# Side-chain swaps in a minibinder against a Psychromonas phosphatase

Target, a phosphatase from Psychromonas: MCLLLHVFILIRTFSAHFCRFIKTENKMIVSKALLFDLDGTLVDTTAAVEQLWLHWANKHGLDKEAILSEIHGTPGEYIVKKFAPHLDLEAELDLLFAHEEKLVEHVIAIPGAKEMLEQLGDMPWGIVTMSTKSSALKKLKIAGLPIPHVLVSADDVLQGKPHPAPYLKAAQWLDICPEQCLVFEDAKAGITSGINAGMSVIQIMHAAHSPVFADSHHHFQDWCGVQIEQQKETIFINKQLR

Starting design, a 68-residue minibinder: MVDPSLFDLVDADPDAPPEMQRYLAEFLRFRDLMRAHPEGSPEWRRYLRELDRTFERVKKYRRRTAPR

Modelled complex:
Amino acid sequence: MCLLLHVFILIRTFSAHFCRFIKTENKMIVSKALLFDLDGTLVDTTAAVEQLWLHWANKHGLDKEAILSEIHGTPGEYIVKKFAPHLDLEAELDLLFAHEEKLVEHVIAIPGAKEMLEQLGDMPWGIVTMSTKSSALKKLKIAGLPIPHVLVSADDVLQGKPHPAPYLKAAQWLDICPEQCLVFEDAKAGITSGINAGMSVIQIMHAAHSPVFADSHHHFQDWCGVQIEQQKETIFINKQLR
Amino acid sequence: MVDPSLFDLVDADPDAPPEMQRYLAEFLRFRDLMRAHPEGSPEWRRYLRELDRTFERVKKYRRRTAPR
Repeated sequence: MCLLLHVFILIRTFSAHFCRFIKTENKMIVSKALLFDLDGTLVDTTAAVEQLWLHWANKHGLDKEAILSEIHGTPGEYIVKKFAPHLDLEAELDLLFAHEEKLVEHVIAIPGAKEMLEQLGDMPWGIVTMSTKSSALKKLKIAGLPIPHVLVSADDVLQGKPHPAPYLKAAQWLDICPEQCLVFEDAKAGITSGINAGMSVIQIMHAAHSPVFADSHHHFQDWCGVQIEQQKETIFINKQLR
Repeated sequence: MVDPSLFDLVDADPDAPPEMQRYLAEFLRFRDLMRAHPEGSPEWRRYLRELDRTFERVKKYRRRTAPR
């Protein structure tokens, strides 16, 4: 018993180096826990966002095409101020936010996300999102994705992405060192949040038209061909390119 | 009502916009006041309510300023 425990402690010390092992093409990526962003990473919200603003444009007799050309990646405050400066900004944003909850039915899974998450079983993993908890749960249900035991939402942090707090909280709830976590993100703010938390980051490209950000360690187009397995406490990730 | 342990990952941010800097300063002040009293005391509960109120204002601020 004591000798085996002593050897196990030494192995755990050296195994920390495996969590930072990342290779190019046909990669085998090693970590102790997986942390996923939601929007743009596991689910595609593009249609829901467009329906929200089309409905708003219709309601106020505004230029739908002009609004749609500017909405992606733009703060809602900016859109309201630009296209309807005569309206009460706070009231309109509250109404838009409430309506967004009704449009989650247009949310779909990123290709391969369901199959990838189904491989995880009891592996340490979580979701880290700037959506509210209520919204995140609805998106997961509509997209047919499993609900993680660890879900860090906007309701759980004072400072959101790009601040490291959301990812640090997820690591804390999993009881895993931040340096042993691997983050999957689509947006610069989320990638920065993971890096500032001391984590390795893989960028997901499917729902974003953003470039590959230099701060990301690697990128996947989507989840297709991703294979995940765990040996002891170490998670191995490989993506077969087609 | 928020769990007080969830506030441990809050810090000042001098690069944040002025409105956010004010919320952070207010939050950190009430957190320190809350922690100066026994858990569950009337003072502790009063300052926890102030933290909850500040948090709600921060969540509303983030919705207003977040990109879509």

The starting design spanned two areas of the target. The binder's N-terminal loop and both helices gathered around a target loop carrying V157, L158, Q159 and H163, together with its flanking helices. The end of binder helix 2 and the C-terminal tail reached a second area, made up of target loop residues G73 and T74 and helical residues including E77, L93, F97 and E100.

All structures and binding effects described here were computed, not measured. Each variant was made from the running best and compared with it.

## Around target L158, Q159 and H163

The first variant carried D11T, and its predicted affinity decreased relative to the starting design. In the binder's N-terminal loop, D11 had hydrogen-bonded to target Q159 and H163, with a further backbone bond to Q159. Threonine kept the backbone bond and the link to H163 but lost the other bond to Q159. A carboxylate probably bridged these polar residues better than a lone hydroxyl could, and D11 was retained.

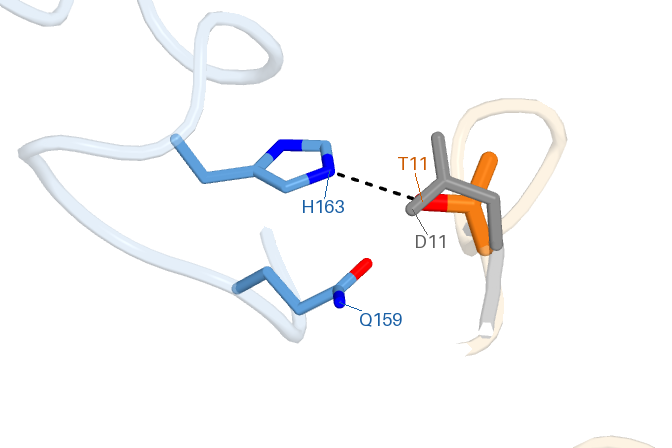
The D11T swap beside target Q159 and H163, with the old side chain in gray, the new one in orange and target residues in blue. In every panel, a dashed line is a polar contact in that particular model; a bond that most other predictions lack is treated as absent in the text.

Given L51F/V58Y/R68F, binding was expected to improve. On binder helix 2, F51 reached target L158, where leucine had made no lasting contact with the target. Y58 lay against L158 as valine had, and added a hydrogen bond to its backbone. In the tail, R68 had formed a salt bridge with target E100 and a backbone bond with T74, whereas F68 settled into a largely hydrophobic pocket of target L52, W53, G76, L93, L96, F97 and E100. Binder A66 also gained a backbone bond to target G76.

Greater nonpolar burial and the new hydrogen bonds plausibly contributed, although no single swap could be credited. All three were carried forward in the new running best.

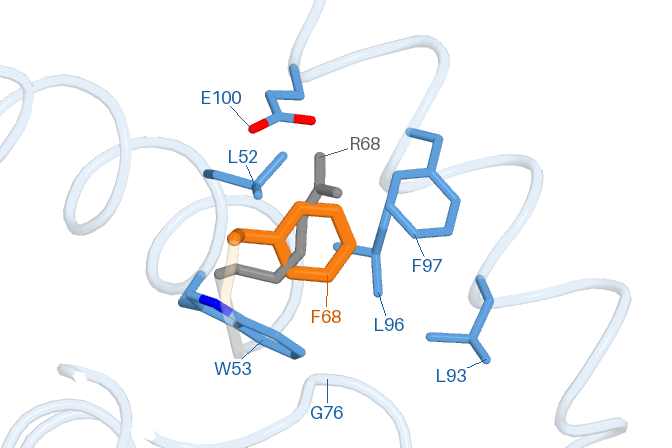
R68F with target L52, W53, G76, L93, L96, F97 and E100, the old binder superimposed on the new pose.

When D11S/F51V/P67H was made, modelled binding went down sharply. S11 preserved hydrogen bonds to target Q159 and H163 but no longer rested against H163, and the smaller V51 fell short of target L158. In the tail, H67 touched target T74 and P75, where proline had touched G73 and T74. Binder Y58 also lost its bond to the L158 backbone. A looser enclosure of L158 may have mattered, but the swaps were not separated, and none was kept.

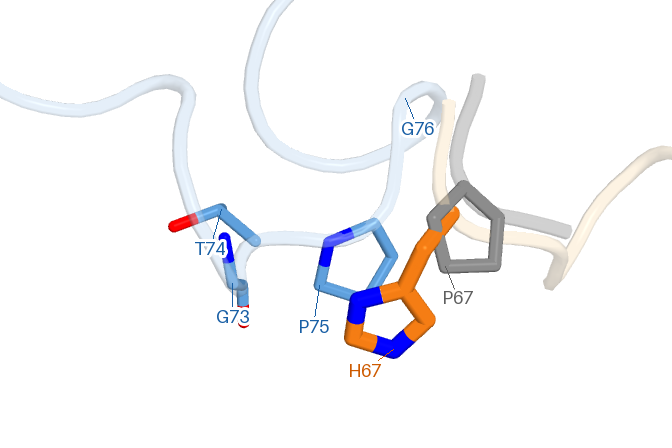
P67H beside target G73, T74, P75 and G76.

Relative to the running best, L24F made the predicted interaction weaker. L24, on binder helix 1, had rested against target Q159, and phenylalanine extended that contact to L158. However, binder L9 lost contact with target L168 and K169, and binder D11 lost its backbone bond to Q159. The larger ring may have gained its contact by displacing the binder's N-terminal loop. L24 stayed.

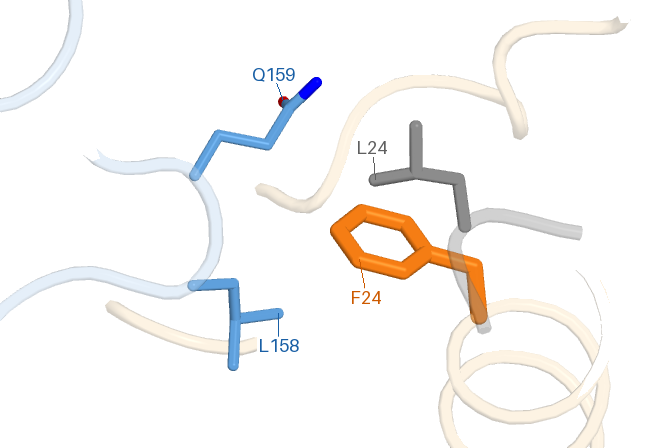
L24F beside target L158 and Q159.

Bearing Y58L, the binder was predicted to bind far less strongly. Y58 had both covered target L158 and hydrogen-bonded to its backbone. The leucine variant could not be placed reliably on the target, so its contacts could not be read. Leucine lacks tyrosine's ring and hydroxyl, and the loss of either could have contributed. Y58 was retained.

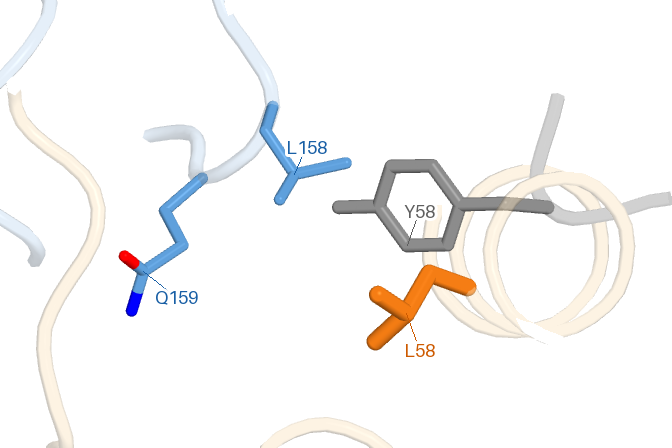
Y58L beside target L158 and Q159.

## The binder's terminal loops

The next variant carried L9Q/D11E/F68R, and its computed affinity decreased relative to the running best. Binder L9 had lain against target A165, L168 and K169; glutamine left that helix for L158 and bonded to its backbone. E11 only grazed target Q159 and lost the hydrogen bonds that aspartate had made. R68 exchanged the pocket contacts for a salt bridge with target E100 and backbone bonds with G73 and T74. The new polar contacts apparently did not repay the combined losses, and the variant was dropped.

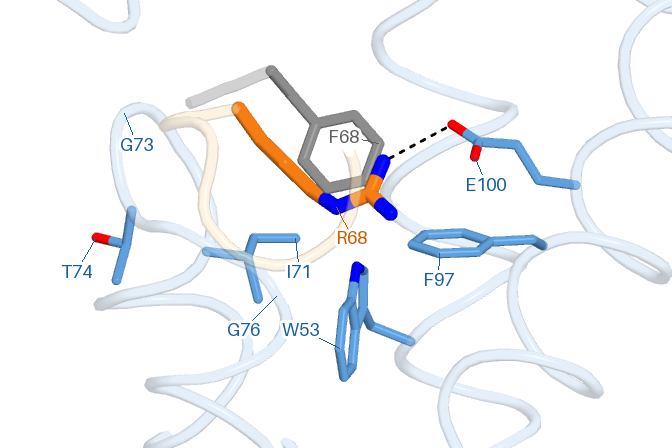
F68R with target W53, I71, G73, T74, G76, F97 and E100, the old binder superimposed on the new pose.

With L6I, the expected binding improved. Leucine and isoleucine at this N-terminal loop position both contacted target D156, V157 and L158, so the contacts did not explain the gain. The β-branched side chain may have fitted more closely or steadied the loop. I6 joined the running best.

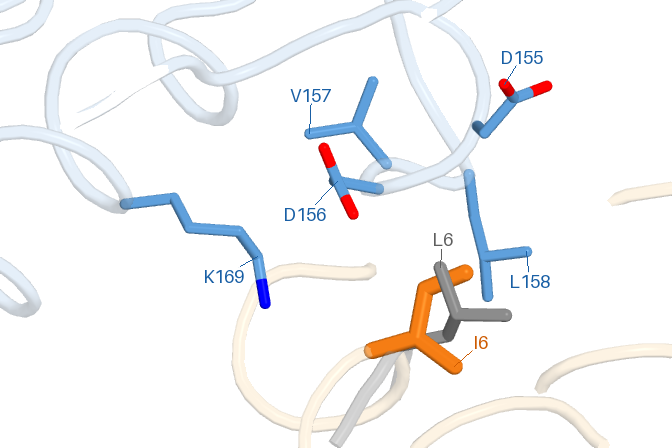
L6I beside target D155, D156, V157, L158 and K169.

When L9F was introduced, predicted binding went up. Phenylalanine kept leucine's contacts with target A165, L168 and K169 and reached Q172, a turn further along the helix. The neighboring binder residue D8 also gained a hydrogen bond to Q172. The broad ring probably covered more of this helical face, including the nonpolar stems of its polar side chains. F9 was carried forward.

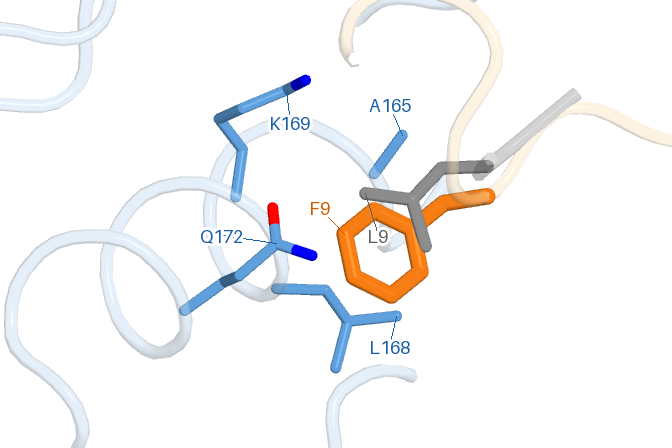
L9F beside target A165, L168, K169 and Q172.

Compared with the running best, I6P made the modelled interaction much weaker. Isoleucine had spanned target D156, V157 and L158, whereas proline only brushed L158. Losses spread along the binder loop: S5 gave up its backbone bond to target K169, F7 its contact with L158, and D8 its bond to Q172. Proline's constrained backbone likely disturbed the shape that presented these residues together. I6 stayed.

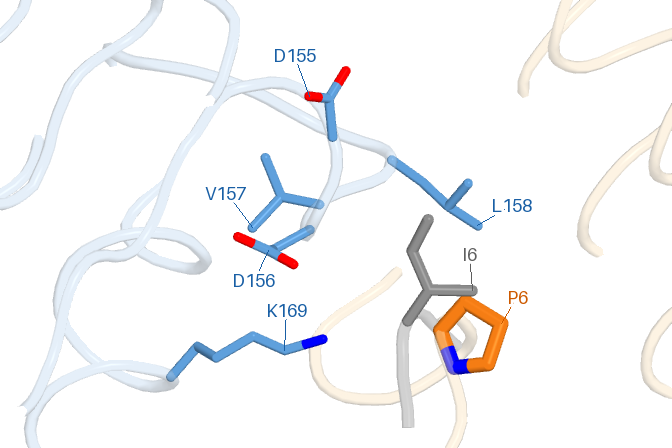
I6P beside target D155, D156, V157, L158 and K169.

## The binder's helices

Bearing R63L, the binder was predicted to bind with about the same strength. On helix 2, R63 had formed a salt bridge with target D94 and leaned on F97; leucine kept only the F97 contact. The tail also shifted, with binder F68 gaining backbone bonds to target G73 and T74 while losing touch with L93 and L96. Either the salt bridge contributed little or the changes offset one another. The running best kept R63.

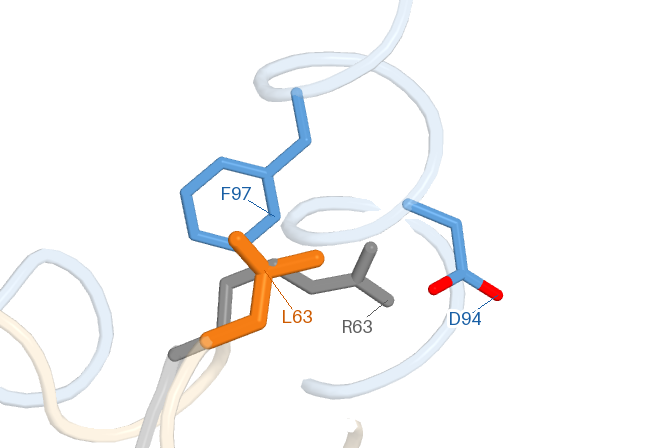
R63L beside target D94 and F97.

In the F27L variant, predicted affinity decreased relative to the running best. F27 had reached from binder helix 1 to target L158, which the shorter leucine scarcely met. Binder F51 lost its contact with L158 too, suggesting that the two rings supported each other. New salt bridges, from binder K59 to target D155 and from binder K60 to target D94, did not make up the difference, and F27 was retained.

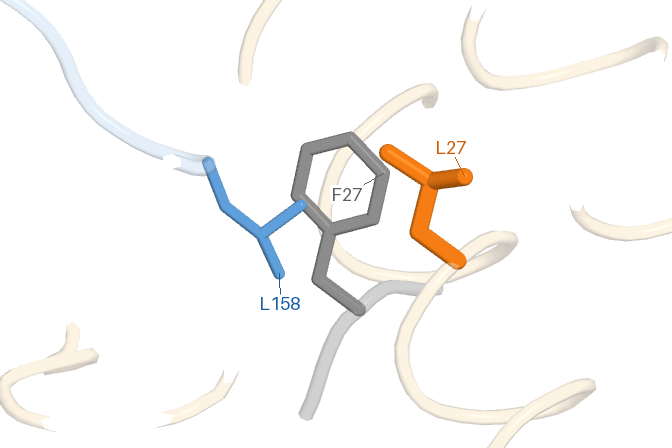
F27L beside target L158.

## The tail pocket and the L158 patch

Given V10Y/F27A/F68Y, binding was expected to be greatly diminished. Y10, in the binder's N-terminal loop, kept valine's contact with target L158 and added Q159, but binder A27 and F51 both lost hold of L158. Y68 stayed near target L52 and W53 and hydrogen-bonded to E100, while leaving L93, L96 and F97. The losses around L158 echoed those of F27L, although either tyrosine could also have carried a cost. None of the swaps was kept.

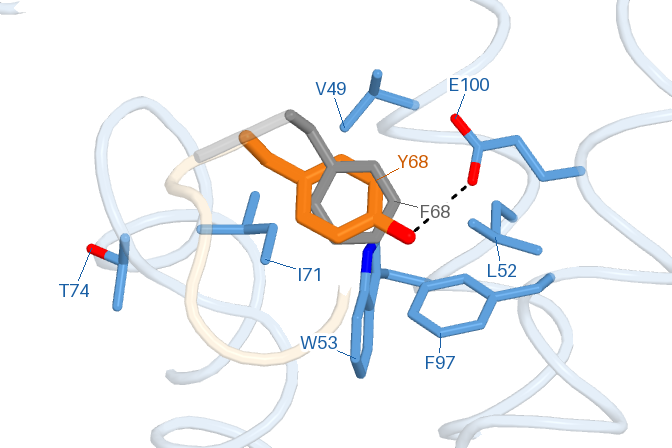
F68Y with target V49, L52, W53, I71, T74, F97 and E100, the old binder superimposed on the new pose.

When F9G/L24K/F68L was made, computed binding fell steeply. Glycine removed the binder's cover of target A165, L168, K169 and Q172. Both G9 and K24 hydrogen-bonded to target Q159, while binder D11 lost its bonds to Q159 and H163. L68 occupied less of the pocket, touching target W53, I71 and G76 and forming backbone bonds with G73 and T74. A flexible, poorly anchored N-terminal loop was a plausible cause, though not an isolated one. The running best was unchanged.

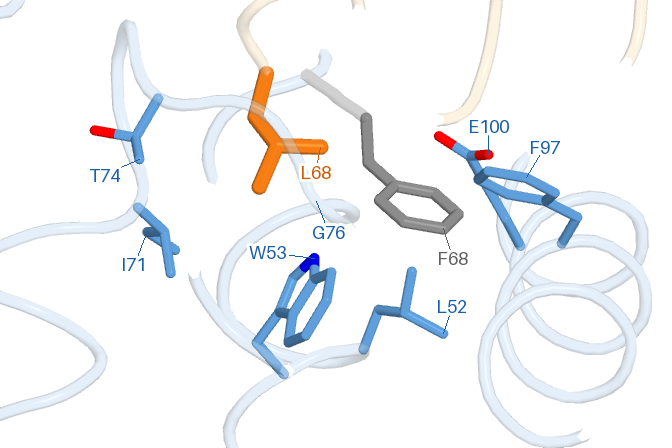
F68L beside target L52, W53, I71, T74, G76, F97 and E100.

Relative to the running best, F68N made the predicted interaction neither clearly stronger nor weaker. Of phenylalanine's pocket contacts, asparagine kept only target W53. It also hydrogen-bonded to W53 and to the backbone of target I71 and T74, while its own backbone paired with G73 and T74. This polar network apparently substituted for hydrophobic burial, so an aromatic ring was not essential here. F68 remained in the running best.

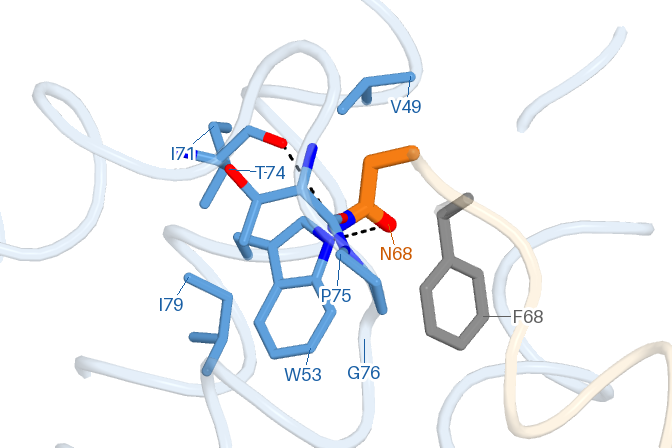
F68N beside target V49, W53, I71, T74, P75, G76 and I79.

Bearing A66I, the binder was modelled to bind with essentially unchanged strength. This tail position traded its backbone bond with target G76 for a nonpolar contact with target M130. Binder R63 and R64 gained salt bridges to target E90, while binder F68 lost contact with target L93. Gains and losses appeared to balance, and A66 was kept.

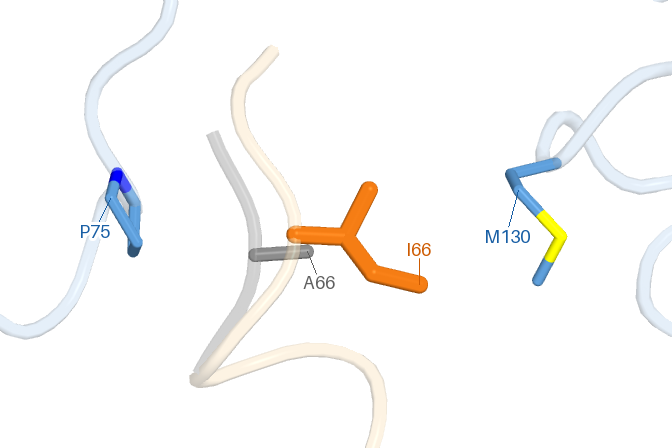
A66I beside target P75 and M130.

## The whole interface

The best design overall carried L6I/L9F/L51F/V58Y/R68F and was predicted to bind far better than the starting design.

Final sequence: MVDPSIFDFVDADPDAPPEMQRYLAEFLRFRDLMRAHPEGSPEWRRYLREFDRTFERYKKYRRRTAPF

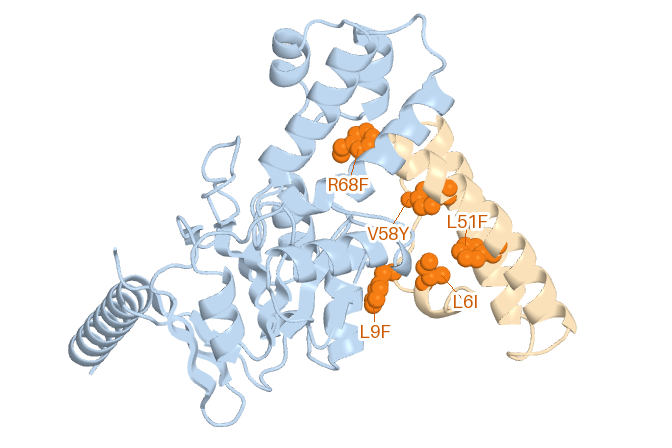
The whole final complex, with the target in pale blue, the binder in pale orange and the side chains that differ from the start as orange spheres.

The predictions favored a binder that enclosed target L158 in large nonpolar side chains. Binder F27, F51, F55 and Y58 formed this enclosure with I6, F7 and V10 from the loop. Single swaps supported phenylalanine at 27 and especially tyrosine at 58, which also bonded to the target backbone. In the binder's N-terminal loop, the predictions favored isoleucine at 6, phenylalanine at 9 against the target helix from A165 to Q172, and aspartate at 11 beside target Q159 and H163.

The binder's C-terminal end was more tolerant. Position 68 was served about equally by a pocket-filling phenylalanine or a hydrogen-bonding asparagine, and leucine at 63 or isoleucine at 66 made little predicted difference. The predictions argued against proline at 6, threonine at 11, phenylalanine at 24 and leucine at 27 or 58, and against giving up close packing around target L158 in exchange for salt bridges elsewhere.